The target is the cation:proton antiporter regulatory subunit from Evansella clarkii; the sequence shown may be only one domain of it. Such subunits regulate membrane proteins that exchange cations for protons.

Target sequence: MTDLPGVGKKVSFINGEEKLIVMIFHYTGKRELYFFEDYEDDDPIFTFKLSTEEANQLGAQFLGAALGPETGIDRERMKKIQKQAVVEWLDITKHSSFAGNSFGELNKLTPTGISILGIFRNDDFIASPDENSLLEIKDTLMLVGKRALVKEFIRSCEEVN

The site lies mostly on strands. Its middle is greasy, with Val87, Trp89, Leu117, Phe120, Phe125 and Met142 of the target. Around them are small or polar residues (Gln84, Ala85, Ala127, Ser128) and charged ones (Lys83, Asp123, Asp124, Lys146).

The binder is a 63-residue minibinder that meets this site with its second and third helices.

Starting binder: SDEIEELIKELVKNDPDLKEEYHVIKEVLAYIKKHGKDGEEQYKKLTEQFAQFVIKYKEDLNQ

Backbone model:
């Protein structure tokens, strides 16, 4: 298996003290955590690497072994989260509805409010691909947009015909 | 490119959610610089595309 170019799936979290955690879920199953003293900082103060098994053990502790559930997010906070901009990754597989299509064809299907920033291919990043460029199996698209829009777009692209 | 990065920093300065996403972009930019073929061109394009997104996104939020 060829490693992706140091990029996997990412989750970011800012706590109530304005400290940032960035989590990278590598396609290999490994996890990386980057800790920032301030969400405005450019560099982490600490990096923490986890195997898949270590991440599962840590996750289990967060879900219930140490603390009970917190109070839930109210409806207004949920609406705000749905409007937040997120960066997401979309893998192109043989089952993707747009596999083999041109970038221009996919771009026509992309709703207003979502941008396709580029393609990871063979350890390279291709920003703003030409509209005639073909999407290849094992490409990974980098998307940005409002969470609700991106989630729905990814779902539509991953449906088998 | 440096000018566009300073614009992005200013645009996301008071928006913690966008700042989280800008951090993701910076990780990709660092990767492009270290490993990418045609890395300077791809760096510039990604930076410009993200700036354009942020501008549009903030305009939409002000409506």
């Amino acid at each position: 298996m060829t490693d992706l170019p140091g990029v996997g799936k990412k989750v970011s979290f800012i706590n109530g003290e304005e400290k940032l955690i960035v989590m990278i879920f590598h396609y290999t199953g490994k996890r990386e955590l980057y800790f920032f003293e301030d969400y405005e900082d450019d560099d982490p103060i600490f990096t923490f690497k986890l195997s898949t098994e270590e991440a599962n053990q840590l996750g289990a502790q967060f879900l219930g072994a140490a603390l009970g559930p917190e109070t839930g997010i109210d409806r207004e906070r949920m609406k705000k989260i749905q409007k937040q901009a997120v960066v997401e990754w979309l893998d192109i597989t043989k089952h993707s509805s747009f596999a083999g299509n041109s970038f221009g064809e996919l771009n026509k299907l992309t709703p207003t409010g979502i941008s396709i920033l580029g393609i990871f291919r063979n350890d390279d990043f291709i920003a703003s691909p030409d509209e005639n460029s073909l999407l290849e199996i094992k490409d990974t698209l980098m998307l940005v947009g409002k969470r609700a829009l991106v989630k729905e777009f990814i779902r539509s692209c991953e449906e088998v015909n | 490119s440096d000018e566009i990065e300073e614009l992005i920093k200013e645009l996301v300065k008071n928006d913690p959610d966008l700042k989280e996403e800008y951090h993701v972009i910076k990780e990709v930019l660092a990767y492009i610089k270290k490993h990418g073929k045609d890395g300077e061109e791809q760096y510039k394009k990604l930076t410009e595309q993200f700036a354009q997104f942020v501008i549009k996104y903030k305009e939409d939020l002000n409506q």

In the starting model, Val24, Val28 and Ile32 on helix 2 and Leu46 and Phe53 on helix 3 supply greasy contacts. Tyr31 and Tyr57 add hydrogen bonds, and Asp60 forms a salt bridge with the target's Lys146. All of this is computed, structures and outcomes alike: each verdict is a prediction based on how a model scores the interface, and nothing has been measured. Each step edits the incumbent, the best design so far.

## Step 1: V24F and F50L

These edits enlarge a helix 2 side chain and trim a helix 3 one. The edited design is far less likely to bind, by the model, so the incumbent stays. Val24 packs against the target's Val87, while Phe50 only grazes Leu117 and Val144. With both edits the model no longer settles on a placement, so there are no new contacts to compare. A bulkier Phe24 may be too large for its spot, but the pair doesn't show which edit matters.

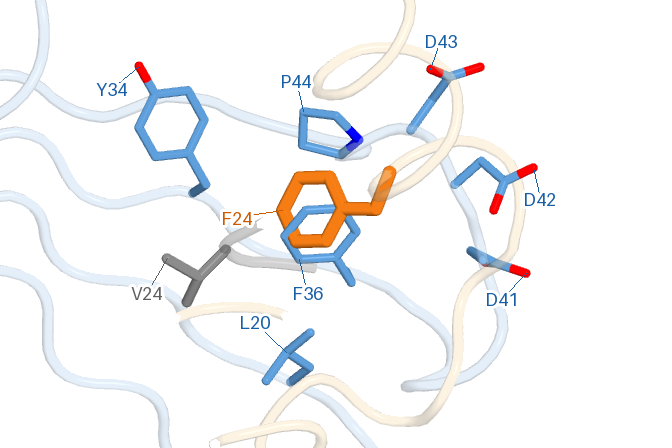
V24F, new side chain orange over the old one in gray, laid onto the earlier design's pose near the target's Leu20, Tyr34 and Phe36 in blue. Only one of the repeated predictions is pictured each time, with dashes for its possible hydrogen bonds; the text follows the consensus of the predictions, so the two can differ.

## Step 2: K19L and K26R

Both edits are on helix 2, at lysines with no steady contact to the target. Predicted binding is weaker, and the incumbent is kept. Neither Leu19 nor Arg26 finds a steady partner, although nearby Ile25 now packs against Met142 of the target. That added contact doesn't account for the drop. One possibility is that a greasy leucine facing water is a poor trade for a charged lysine.

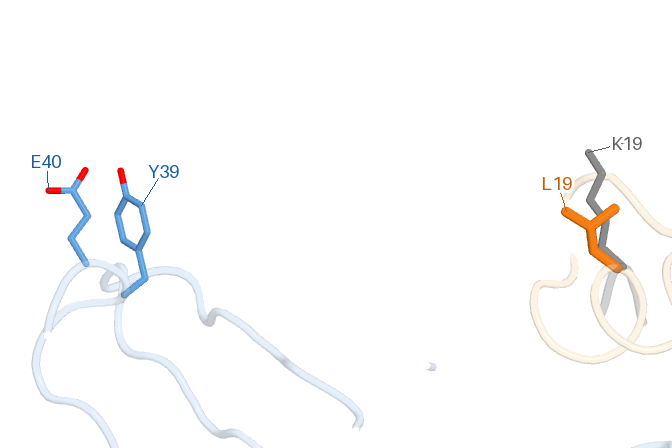
K19L, shown near the target's Tyr39 and Glu40.

## Step 3: K13W and F50K

Lys13, on helix 1, has no steady contact with the target; Phe50 lightly touches Leu117 and Val144. With tryptophan and lysine in their places, the design scores far below the incumbent, which remains in place. The placement is again too uncertain to read contacts from. A charged lysine is probably unwelcome beside the greasy Leu117 and Val144, though K13W could also be to blame.

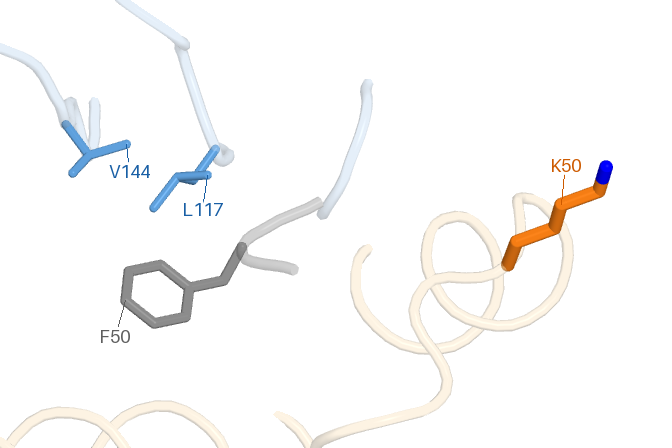
F50K, laid onto the earlier design's pose beside the target's Leu117 and Val144.

## Step 4: K9N and I32A

Lys9 on helix 1 has no steady contact before or after its edit. Ile32 on helix 2 packs against the target's Phe125, and so does the alanine that replaces it. The modelled interaction gets weaker, and the incumbent holds. Ile25 gains packing on Val87 and Met142, yet the score still falls. Alanine probably covers less of Phe125 than isoleucine does, which would fit the result without proving it.

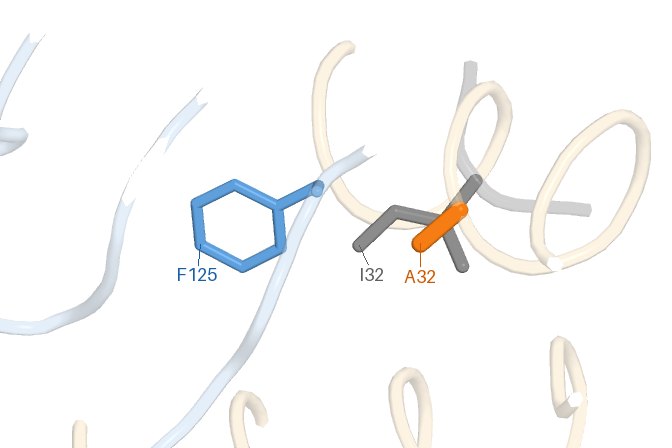
I32A, shown against the target's Phe125.

## Step 5: L7E and D17S

Leu7 on helix 1 touches nothing steadily on the target, and neither does Glu7. At the start of helix 2, Asp17 packs on Gln84 and hydrogen-bonds to it; Ser17 keeps only the packing. Predicted binding is stronger, and both edits carry forward into a new incumbent. Since a hydrogen bond disappears, the contacts don't explain the gain. Replacing an exposed leucine with a charged residue may help, but the two edits are not separated.

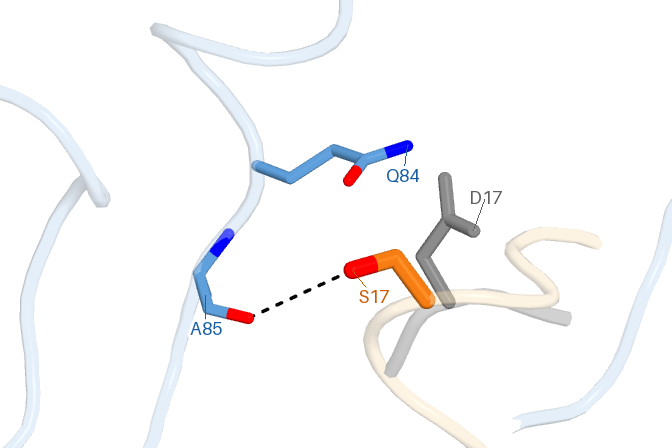
D17S, shown near the target's Gln84 and Ala85.

## Step 6: I25V, Q42N and K45I

One edit trims a helix 2 side chain, and two change helix 3 where it meets the Phe125 to Ser128 stretch of the target. The trio is more likely to bind, by the model, and becomes the incumbent. Val25 still makes only light contacts. Gln42 packs on Ile126 and hydrogen-bonds to the backbone of Ala127; Asn42 bonds to the backbone of both Phe125 and Ala127 and packs on Ala127. Ile45 keeps Lys45's packing on Ala127 and adds Ser128, while Gln49 loses its contacts with Ser128. The extra backbone bond and the greasier residue 45 are plausible contributors, but they arrive together.

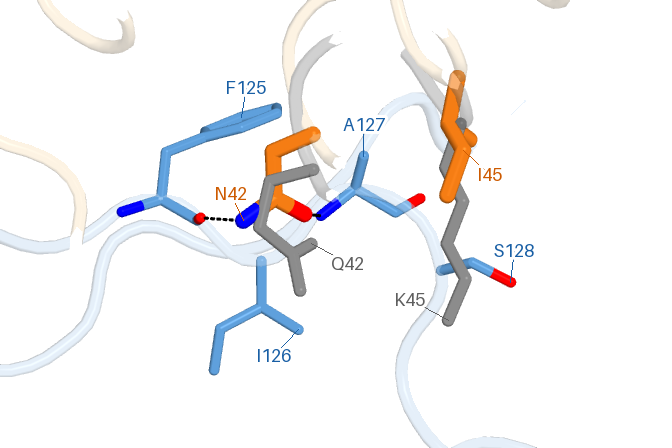
Q42N and K45I, shown beside the target's Phe125, Ile126, Ala127 and Ser128.

## Step 7: V28L and F53L

Both edits fall on greasy contacts. Val28 packs against Trp89, Phe120, Phe125 and Met142 of the target, and Phe53 against Ala85, Val144 and Gly145. The leucine pair scores far below the incumbent, which is unchanged. No dependable placement remains, so the new contacts can't be read. Leucine is greasy too, which suggests that shape or size matters here, not greasiness alone.

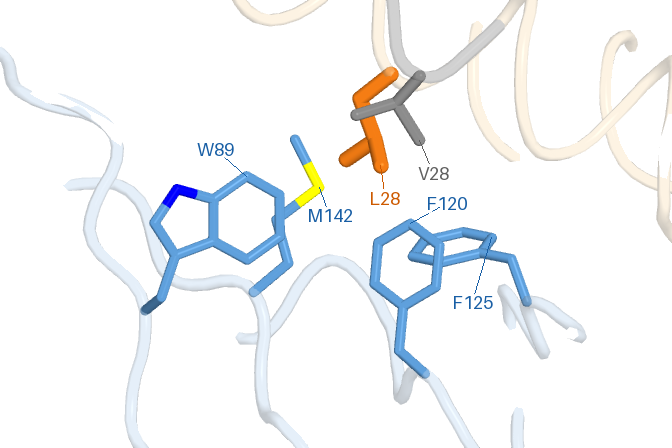
V28L, laid onto the earlier design's pose among the target's Trp89, Phe120, Phe125 and Met142.

## Step 8: K19F and F53S

Phenylalanine replaces the contact-free Lys19, while Phe53 gives way to a small, polar serine. By the model, this version is far less likely to bind, and the incumbent stands. The placement is lost once more. Serine can't replace the greasy surface that Phe53 offers to Ala85 and Val144, a likely reason, although K19F is not ruled out.

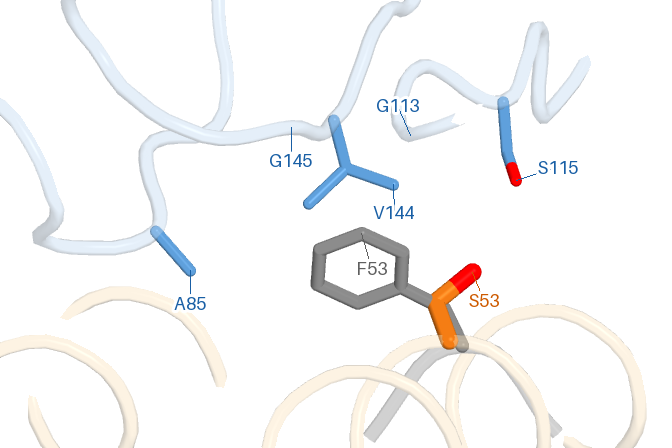
F53S, laid onto the earlier design's pose near the target's Ala85, Val144 and Gly145.

## Step 9: H23R, N42D and I45K

His23 has no steady contact, and Arg23 finds none. The other two edits return to the Phe125 to Ser128 stretch, with I45K restoring the starting residue. Predicted binding is much weaker, and none of the three is kept. Asp42 keeps its bond to the backbone of Ala127 but not the one to Phe125, and it sits close to the target's Asp124. Lys45 packs on Ala127 and Ser128 as Ile45 does. The binder also shifts: Glu21 gains packing on Ala85, and Lys37 loses its packing on Asp124. Repulsion between Asp42 and Asp124 is a reasonable suspect.

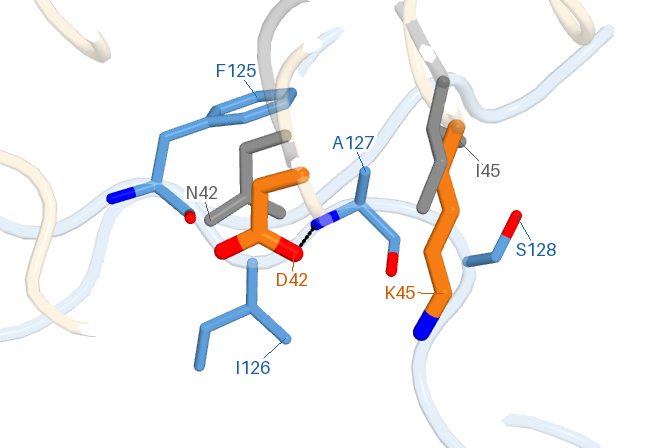
N42D and I45K, shown beside the target's Phe125, Ile126, Ala127 and Ser128.

## Step 10: E21P and F53I

Glu21 on helix 2 packs on the target's Val86 and hydrogen-bonds to the backbone of Val87; proline takes its place. Phe53 becomes isoleucine. The result scores far below the incumbent, which stays. The model finds no reliable placement. Proline tends to disrupt the middle of a helix, so E21P alone could do this, and the step says little about F53I by itself.

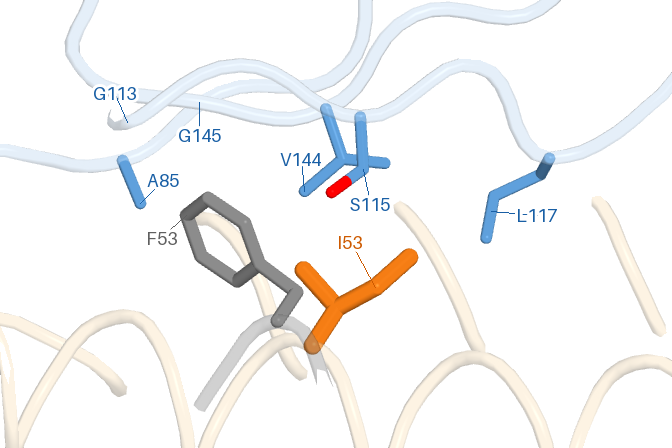
F53I, shown with the target's Ala85, Leu117, Val144 and Gly145.

## Step 11: H23F, I32Y and G36M

Three larger side chains go in: at His23, which has no steady contact; at Ile32, which packs on Phe125; and at Gly36, a loop residue grazing Asp124. The modelled interaction gets much weaker, and the incumbent is retained. With no settled placement, the individual effects can't be sorted out. Added bulk near Phe125 and Asp124 may be hard to fit.

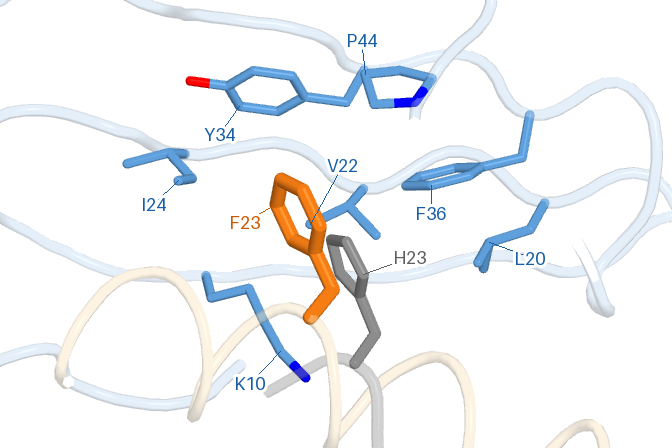
H23F, shown near the target's Leu20, Tyr34 and Phe36.

## Step 12: E21A and K56R

Glu21 is edited again, this time to alanine, and Lys56 on helix 3, which has no steady contact, becomes arginine. Predicted binding is stronger than the incumbent's, and both edits are carried forward. Ala21 gives up the packing on Val86 and the bond to the backbone of Val87, keeping only a light touch on Val87. In exchange, Ser17 hydrogen-bonds to the backbone of Ala85 and Leu18 packs on that same residue, while Lys37 loses its packing on Asp124. The small alanine may let this end of helix 2 sit better against Ala85.

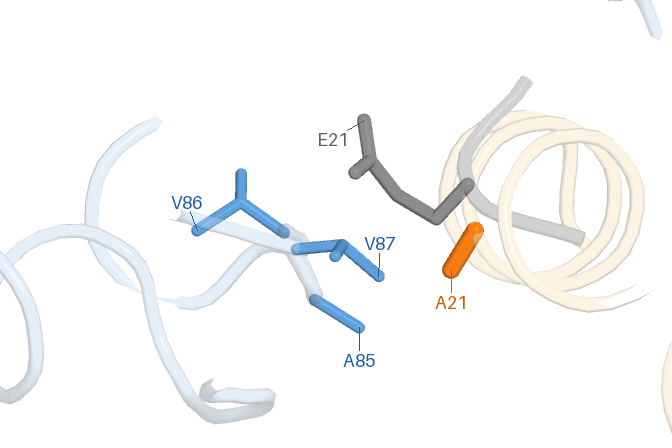
E21A, shown beside the target's Ala85, Val86 and Val87.

## Step 13: K19H, V28I and F53V

Lys19 has no steady contact; Val28 and Phe53 are both in the greasy core, and each takes another greasy residue. The trio is far less likely to bind, by the model, leaving the incumbent in place. No trustworthy placement comes out. Valine is smaller than phenylalanine and lacks its ring, so poorer cover of Ala85 and Val144 is a possible cause, but three edits are mixed here.

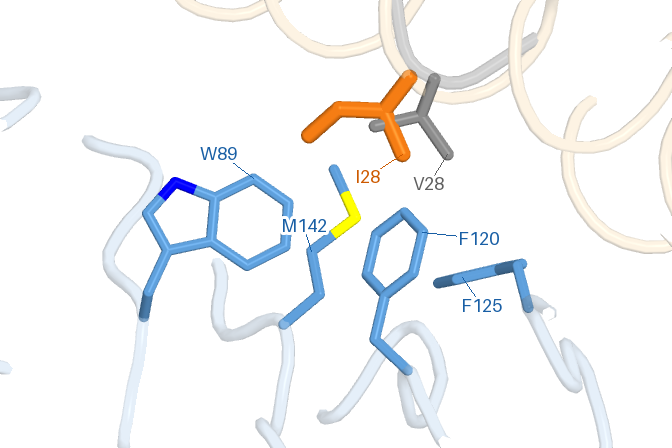
V28I, laid onto the earlier design's pose among the target's Trp89, Phe120, Phe125 and Met142.

## Step 14: F50W and L61F

Both edits enlarge side chains on helix 3. This design scores below the incumbent, and neither edit is kept. Trp50 packs on the target's Val144, where Phe50 only brushes it and Leu117. Phe61 packs on Lys146, where Leu61 lightly meets Lys83. Glu20 also gains a salt bridge with Arg147. Against that, Leu18 loses Ala85, Tyr57 loses its packing on Gln84, and Ser17's bond to Ala85 now runs through its own backbone. The larger rings may gain contact locally while disturbing their neighbors.

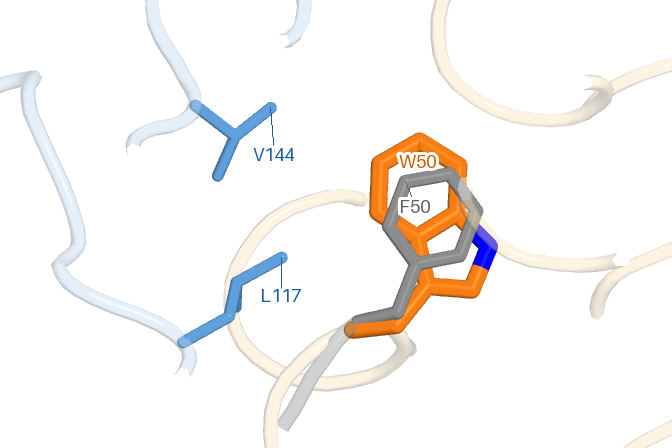
F50W, shown between the target's Leu117 and Val144.

## Step 15: V28I and Q49A

V28I returns, now with Q49A on helix 3. Predicted binding is weaker, so the incumbent remains. Ile28 packs on the same four residues as Val28: Trp89, Phe120, Phe125 and Met142. Gln49, however, hydrogen-bonds to the backbone of Ala127, and Ala49 only grazes Leu117. Ser17 gains packing on Ala85, and Arg56 a hydrogen bond to Ser115. Losing the Gln49 bond is the clearest change for the worse, though V28I may contribute.

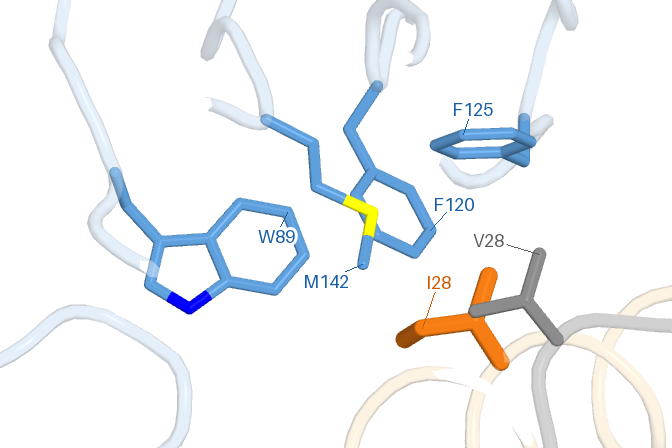
V28I, shown among the target's Trp89, Phe120, Phe125 and Met142.

## Step 16: S17L and E20K

Ser17 packs on Gln84 and hydrogen-bonds to the backbone of Ala85, while Glu20 lightly touches Phe13 of the target. Leucine and lysine replace them. The modelled interaction gets much weaker, and the incumbent is untouched. The placement becomes unreliable. Leucine can't make serine's side-chain hydrogen bond, which may matter, but the reversed charge at residue 20 is just as open to suspicion.

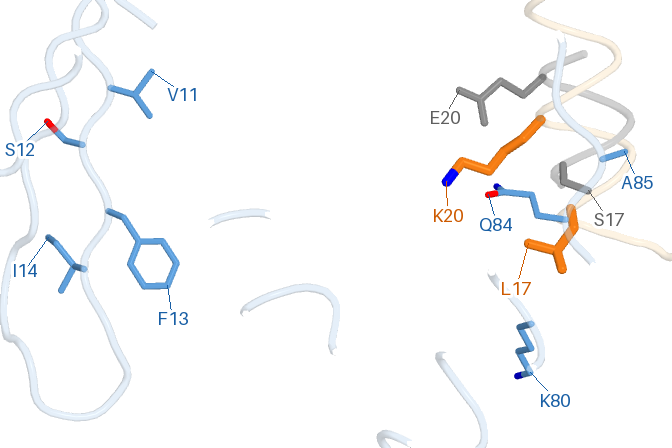
S17L and E20K, shown near the target's Phe13, Lys80, Gln84 and Ala85.

## Step 17: K13E and N42K

Lys13 has no steady contact, and Glu13 has none either. At residue 42, lysine replaces asparagine. The design scores level with the incumbent, which is kept. Lys42 forms a salt bridge with the target's Asp124, bonds to the backbone of Phe125 and packs on Phe125 and Ala127, but the bond to Ala127's backbone is gone. The new charge pairing may roughly offset that loss.

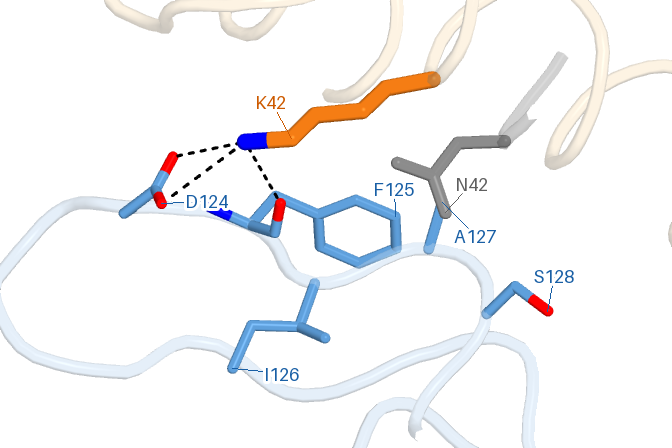
N42K, shown beside the target's Asp124, Phe125, Ile126, Ala127 and Ser128.

## What this target wants from a binder

The best design overall is the incumbent set at step 12. It carries L7E, D17S, E21A, I25V, Q42N, K45I and K56R, and its predicted binding is far stronger than the starting design's.

Final binder: SDEIEEEIKELVKNDPSLKEAYHVVKEVLAYIKKHGKDGEENYKILTEQFAQFVIRYKEDLNQ

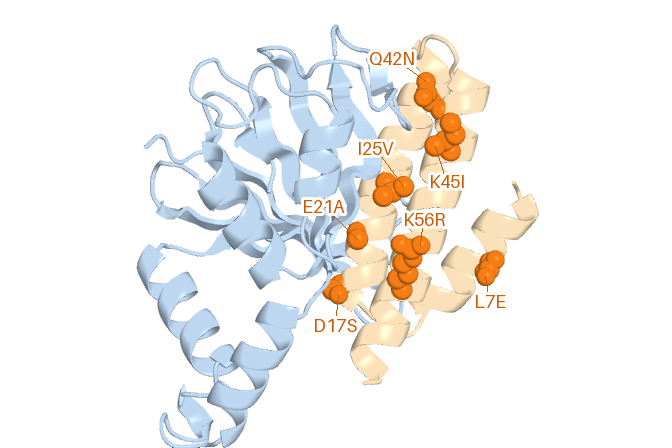
The whole complex, target pale blue and binder pale orange, with the side chains that differ from the starting binder as orange spheres.

The predictions favor a greasy core built from helices 2 and 3. Residue 28 reaches Trp89, Phe120, Phe125 and Met142, and valine is the best choice tried; isoleucine makes the same contacts but never appears in a better design. Residue 53 covers Ala85, Val144 and Gly145. Leucine, serine, isoleucine and valine all come with large losses there, so keeping phenylalanine is the safest reading, even though other edits accompany every swap. Isoleucine at 32, against Phe125, and phenylalanine at 50 also look worth keeping, with the same caution.

Around that core, the target offers backbone to bond with. Asparagine at 42 suits Phe125 and Ala127. Lysine there does about as well, but aspartate, close to Asp124, is best avoided. Glutamine at 49 is favored for its bond to Ala127, and isoleucine at 45 for its packing on Ala127 and Ser128. Near Ala85, a small serine at 17 and alanine at 21 appear in the best design, whereas leucine at 17 and proline at 21 accompany large losses. Tyr31, Tyr57 and Asp60 hold polar contacts throughout and were never edited, so their importance is untested.

Away from the contacts, the predictions give little support to adding greasy bulk: leucine or phenylalanine at 19, tryptophan at 13 and phenylalanine at 23 all appear in weaker designs. Because every step combines edits, the most useful next test is to try these changes one at a time.